# Recognizing a sulfatase-modifying factor enzyme-like domain with a minibinder

A tryptophan lies on a strand of the target, with a leucine and an aspartate nearby and loops all around. It marks the site considered here on a sulfatase-modifying factor enzyme-like domain-containing protein from Pseudomonadota. The binder is a 79-residue miniprotein that meets this site with a helix, a loop and a sheet.

Target sequence: MSMWPPDQAWRAPVGDFPPPWASAWGDDPYGLWADLTVNGITQRMRWIEPSGPEGFLMGAPQAERDAITDTDFRKRANERESEPTKTLIAEGFWLADTPCTQAIWQAVMGANPSDFKDKPDSAQRPVEQVNWEDVKKFFLRFASSPEWGCEDRLGLPTEAQWEYATRAGSRTAYWWGDDANNAMANWADDQRGTTPVKRYPANPWGLFDVHGNVWEWCADPWRQRLDAQEVKSDQGACVVRGGSWVTRPERARSAFRNGGGRGHRNRYLGFRFALRSSSHQGVEPQQGFL

Starting binder: MTELERKILDLISFSIKRRLFGKLVEKETIQIFNIVIFVKNDGKKYRVFAEVTAKIFPDEKGYADFKILSVNILEQKEI

All structures and binding outcomes in this account are computed, and none is measured. Each round edits the running best and ranks the variant against it.

## The binder's loop and first strand

Round 1 gives the binder F21L, and the variant is predicted to fall far short of the starting design. Binder F21 sits in a loop and rests against target G169, S170 and P204. With leucine there, no reliable bound arrangement emerges. A broad ring may cover this patch of target loops in a way that a smaller, branched side chain cannot. F21 stays.

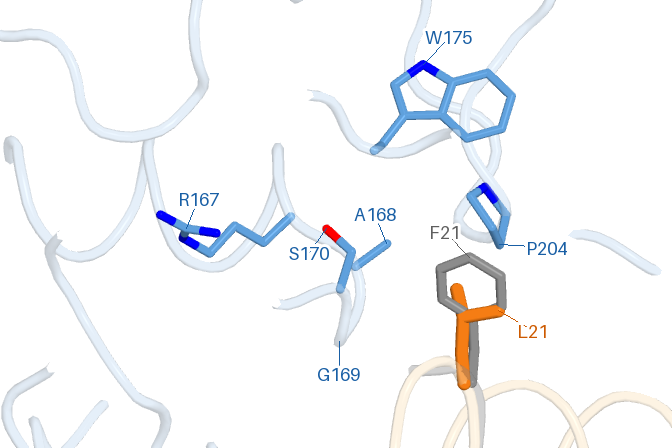
F21L laid onto the earlier pose near target G169, S170 and P204, with the old side chain gray, the new one orange and target residues blue. Here and below, any dashes link polar atoms that lie close in one sampled model; the text goes by what most predictions agree on, which may be fewer bonds.

Round 2 alters the binder by V36L, and its predicted grip loosens greatly. Binder V36, on the first strand, touches target A12, whereas the leucine variant cannot be placed with confidence. Both side chains are hydrophobic, so the likely difficulty is extra length or the loss of valine's strand-favoring branch. Valine is kept.

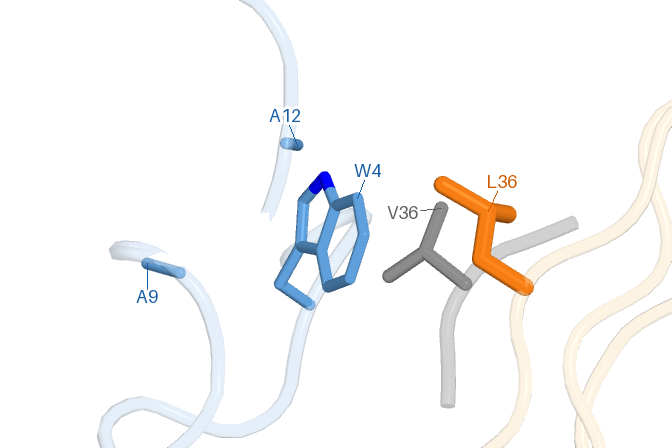
V36L beside target W4, A9 and A12.

By the model's reckoning, the F38Y variant of round 3 is a far weaker binder than the running best. Binder F38, further along the same strand, lies against the hydrophobic cluster of target F17, W25 and L32. Tyrosine yields no dependable complex, perhaps because its hydroxyl would be buried without a partner. The starting design remains the running best.

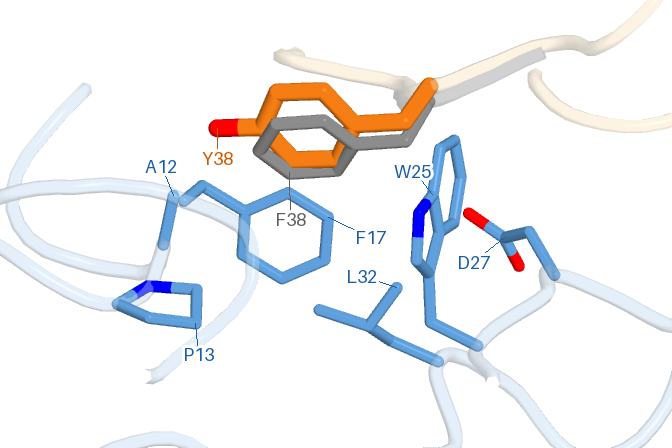
F38Y laid onto the earlier pose among target F17, W25, D27 and L32.

## The helix along target D27 to G31

In round 4 the binder carries L11R, which outperforms the running best in predicted binding. Binder L11, on the helix, offers only hydrocarbon to the acidic target D27. Arginine keeps that contact and adds a hydrogen bond to the D27 backbone, although binder I79 loses touch with target W25. A long hydrogen-bond donor seems better suited to this polar spot, and L11R is carried forward.

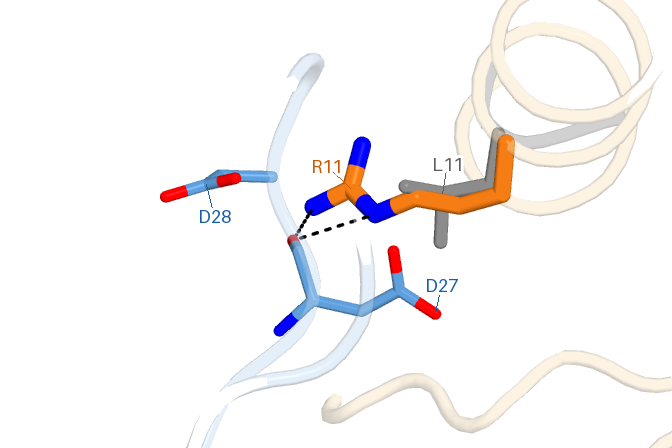
L11R beside target D27 and D28.

Round 5 introduces R18Y, and the computed hold on the target slackens sharply. From the helix, binder R18 hydrogen-bonds to the backbone of target P29 and lies along Y30, G31 and W205. The tyrosine variant has no trustworthy pose. A rigid ring probably cannot reproduce arginine's combination of reach, packing and hydrogen bonding, and the edit is dropped.

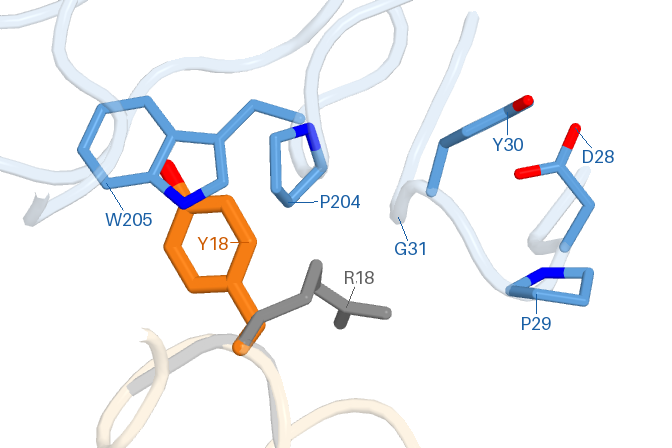
R18Y laid onto the earlier pose near target P29, Y30, G31 and W205.

The R18H variant of round 6 is modelled as a much weaker binder than the running best. No convincing arrangement replaces arginine's contacts with target P29 to G31 and W205. Histidine can donate a hydrogen bond, but it is short and mostly uncharged. Both substitutions suggest that length, flexibility or charge matters here, and R18 stays.

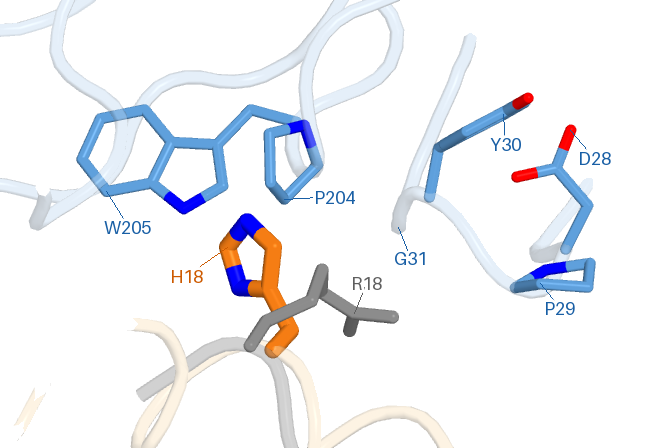
R18H near target P29, Y30, G31 and W205.

## The sheet against the target's N-terminal segment

Round 7 combines N34R and F49W, and this binder is predicted to surpass the running best. On the first strand, binder position 34 trades target Q8 for A9 and W10. On the second, F49 has no steady partner, while tryptophan reaches target M3 and W10. Binder V36 and L74 also meet target W10, and binder I79 regains target W25. The larger ring plausibly gives the target's N-terminal loop more surface to lie on, but this round cannot divide the credit. Both edits are carried forward.

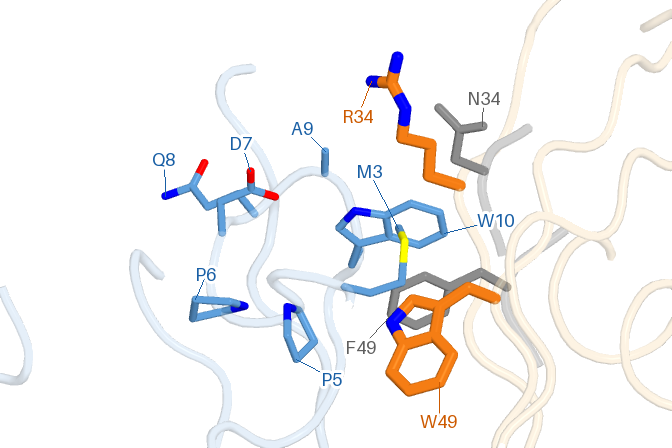
N34R and F49W with target M3, Q8, A9 and W10.

Round 8 applies R34V, and the predicted grip tightens. Valine touches target Q8 in place of A9 and W10, and the binder shifts. Binder R11 gains a salt bridge to target D27, binder F38 reaches target M3, and binder V36 moves from target W10 and A12 to P5. A salt bridge between binder R19 and target E49 is lost. A compact, strand-favoring residue may let the whole interface seat better, so the benefit need not be local. This variant becomes the running best.

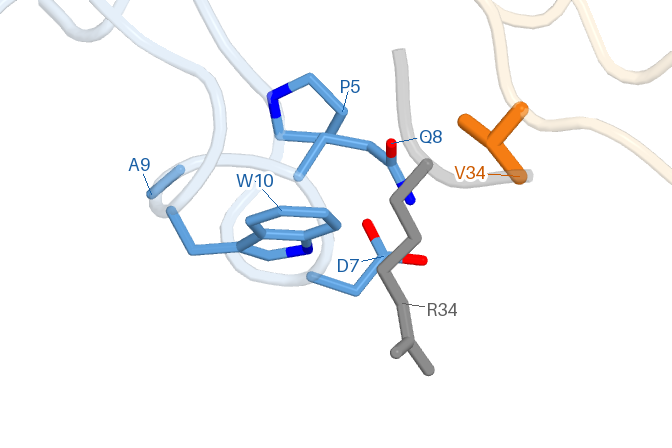
R34V with target Q8, A9 and W10.

## Contacts from loop, sheet and helix

Round 9 tries F21L on this background, and the model rates it a far weaker binder. Binder F21 now covers target A168, S170 and P204, and leucine again leaves the complex without a reliable pose. The same result in two backgrounds strengthens the inference that this patch favors the ring. F21 is retained.

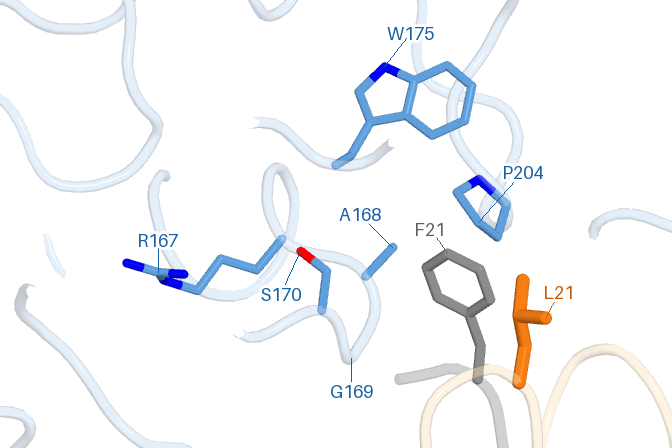
F21L near target A168, S170 and P204.

Carrying I37V and W49F, the binder of round 10 underperforms the running best in predicted binding. Binder position 37, on the first strand, only grazes target D27 with either residue. Binder W49 hydrogen-bonds to the backbone of target M3 and lies against M3, W4 and P5. Phenylalanine, which has no ring NH, meets Q8 and A9 instead. In the shifted pose, binder K40 gains a hydrogen bond to the target W25 backbone, but binder R11 loses its salt bridge. Losing the indole is the likelier cause, though neither edit is isolated. Neither is kept.

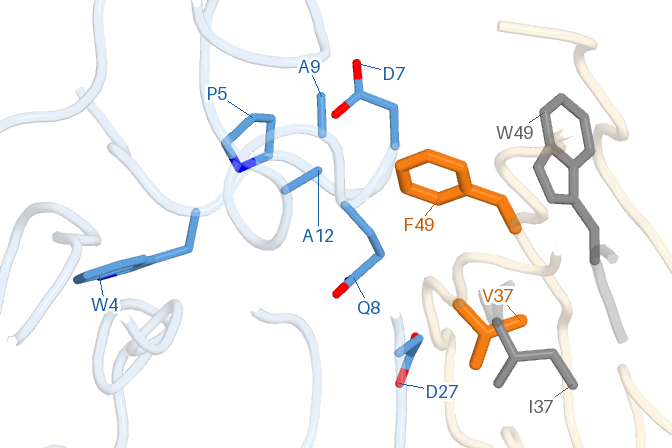
I37V and W49F with target W4, P5, Q8, A9 and D27.

Round 11 makes the edit R19Q, and the modelled grip becomes much looser. Binder R19, on the helix, lies against target R11, so removing its charge might be expected to relieve repulsion. Glutamine, however, scarcely reaches that residue, and the binder moves. Binder R18 exchanges its hydrogen bond to target P29 for a salt bridge with target E49, and binder V34 leaves target Q8. Arginine's packing may be worth more than the repulsion costs. R19 stays.

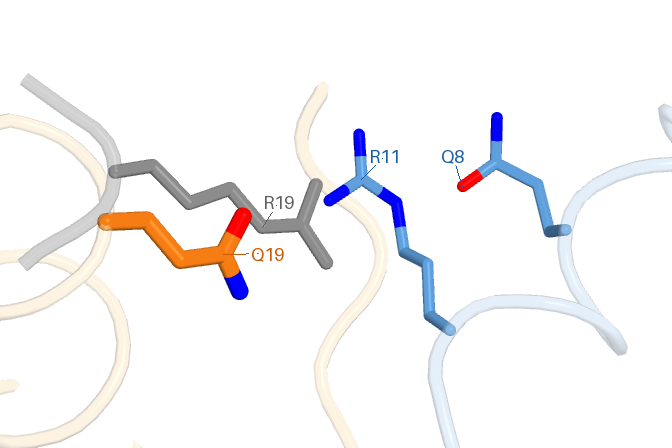
R19Q beside target Q8 and R11.

The F14H and V34Y variant of round 12 is computed to bind far more weakly than the running best. On the helix, histidine keeps the contact of binder F14 with target P29, but offers a more polar face. Binder Y34 touches target P5 as well as Q8. The pose shifts, breaking the salt bridge of binder R11 and taking binder V36 off target W4 and P5. Either edit could be responsible, and both are set aside.

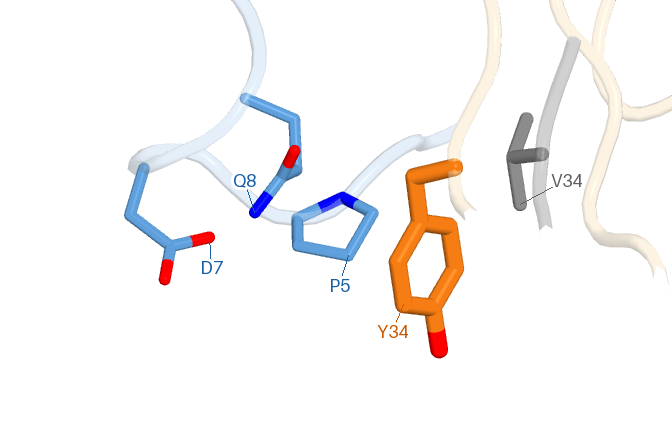
V34Y with target P5, D7 and Q8.

In round 13 the binder bears F14Y and V36G, and its predicted binding falls far below the running best. The original residues touch target P29 and the W4–P5 pair respectively, and the variant finds no credible placement. Glycine removes a packing side chain and tends to destabilize strands, although the new hydroxyl at position 14 may also contribute. The running best is unchanged.

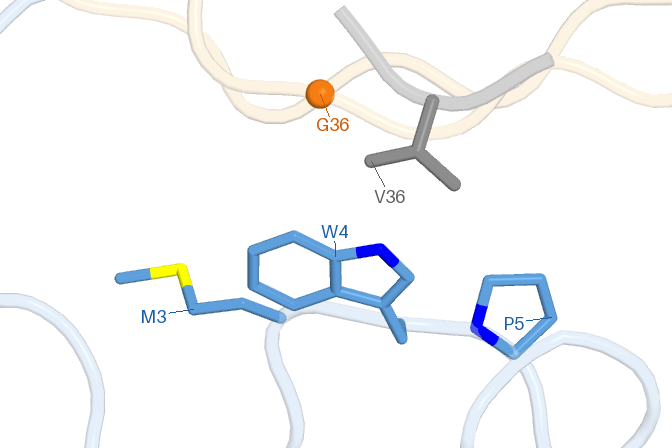
V36G laid onto the earlier pose near target M3, W4 and P5.

## Around target W25 and D27

Round 14 applies F38Y to the running best, and the expected grip loosens, though less severely than in round 3. Binder F38 now contacts target M3, W4, F17, W25, D27 and L32, and its backbone hydrogen-bonds to D27. Tyrosine retains only F17, W25 and L32, in a shifted pose that also draws binder V36 away from target W4 and P5. Again the hydroxyl appears ill suited to this largely nonpolar cluster, and F38 stays.

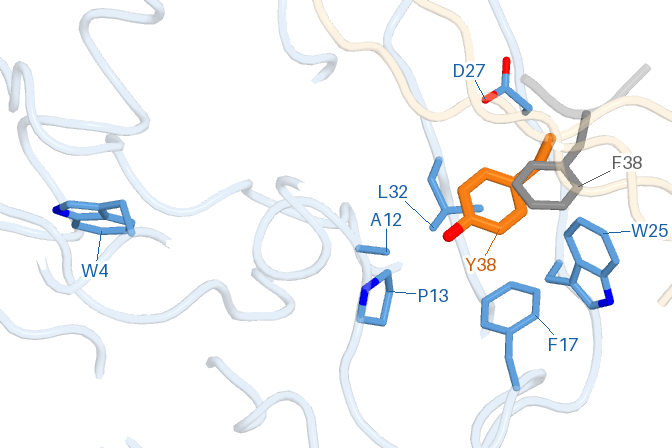
F38Y among target W4, F17, W25, D27 and L32.

By the model's estimate, the I37K variant of round 15 is a far weaker binder. Binder I37 makes only glancing contact with target D27, yet lysine leaves no well-defined complex. The contacts do not explain so large an effect. Isoleucine may instead support the strand that presents V36 and F38, and it is retained.

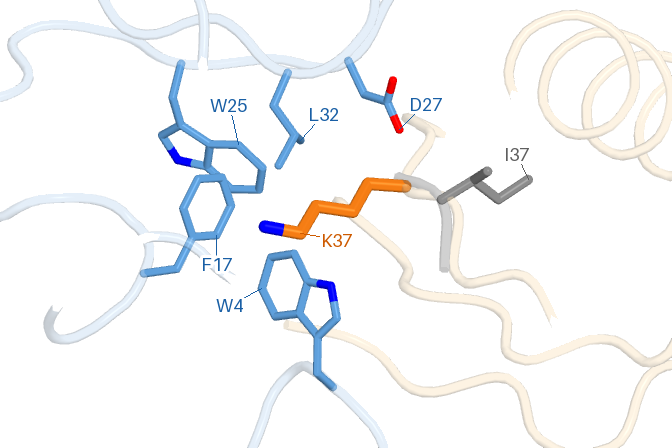
I37K laid onto the earlier pose near target W4, F17, W25 and D27.

With R11Y and W49Y, the binder of round 16 is predicted to trail the running best by a wide margin. Binder R11 supplies a salt bridge and a backbone hydrogen bond at target D27, while binder W49 holds target M3 to P5. The variant cannot be positioned reliably. Tyrosine lacks both arginine's charge and the indole's shape, and either loss could matter. Both edits are dropped.

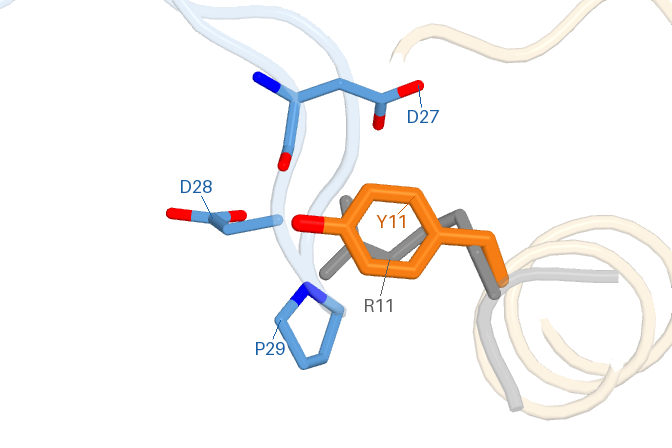
R11Y laid onto the earlier pose beside target D27, D28 and P29.

Round 17 alters the binder by V36F and F38N, and its computed grip weakens greatly. No dependable pose replaces the contacts of binder V36 with target W4 and P5, or of binder F38 with the cluster around target W25. Phenylalanine may crowd the first site, and the small, polar asparagine may underfill the second, but their effects are not separated. Neither edit is kept.

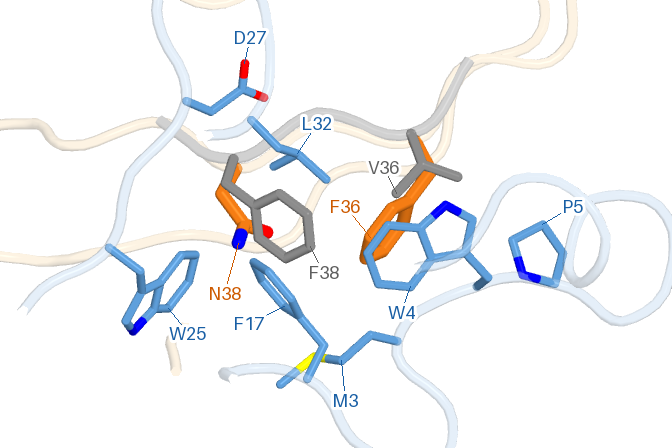
V36F and F38N laid onto the earlier pose among target W4, P5, F17, W25 and L32.

## The interface as a whole

The best design overall is the variant of round 8. It differs from the start by L11R, N34V and F49W, ranks far above it in predicted binding, and has a confidently modelled interface.

Final binder: MTELERKILDRISFSIKRRLFGKLVEKETIQIFVIVIFVKNDGKKYRVWAEVTAKIFPDEKGYADFKILSVNILEQKEI

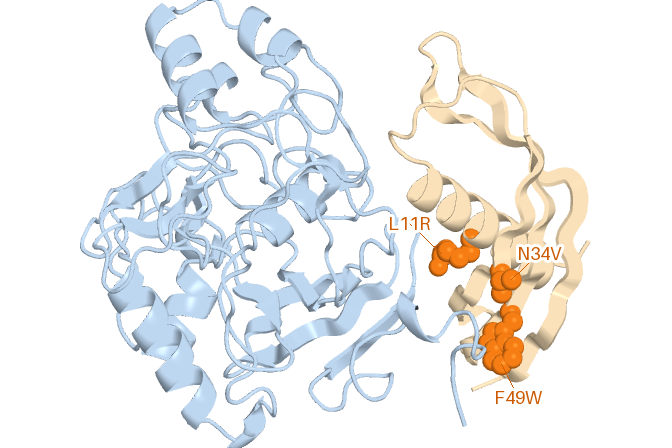
The whole final complex, with the target pale blue, the binder pale orange and the side chains that differ from the start as orange spheres.

The predictions favor a hydrophobic sheet face on the binder. Phenylalanine at 38 meets target F17, W25 and L32, and compact valines at 34 and 36 lie under the target's N-terminal segment. Tryptophan at 49 both packs against that segment and hydrogen-bonds to its backbone, although the evidence for it comes only from paired edits.

On the binder's helix, they favor arginine at 11 for target D27, at 18 for the target P29 backbone and W205, and at 19 despite the like charge of target R11. Binder F14 covers target P29, though it is never tested alone, and the binder's loop does better with phenylalanine at 21 against target S170 and P204.

The predictions argue against a hydroxyl at binder position 38, leucine at 21 or 36, tyrosine or histidine at 18, glutamine at 19 and lysine at 37. Several of these look conservative, but in the models of this site a small change of shape or polarity can unsettle the whole pose.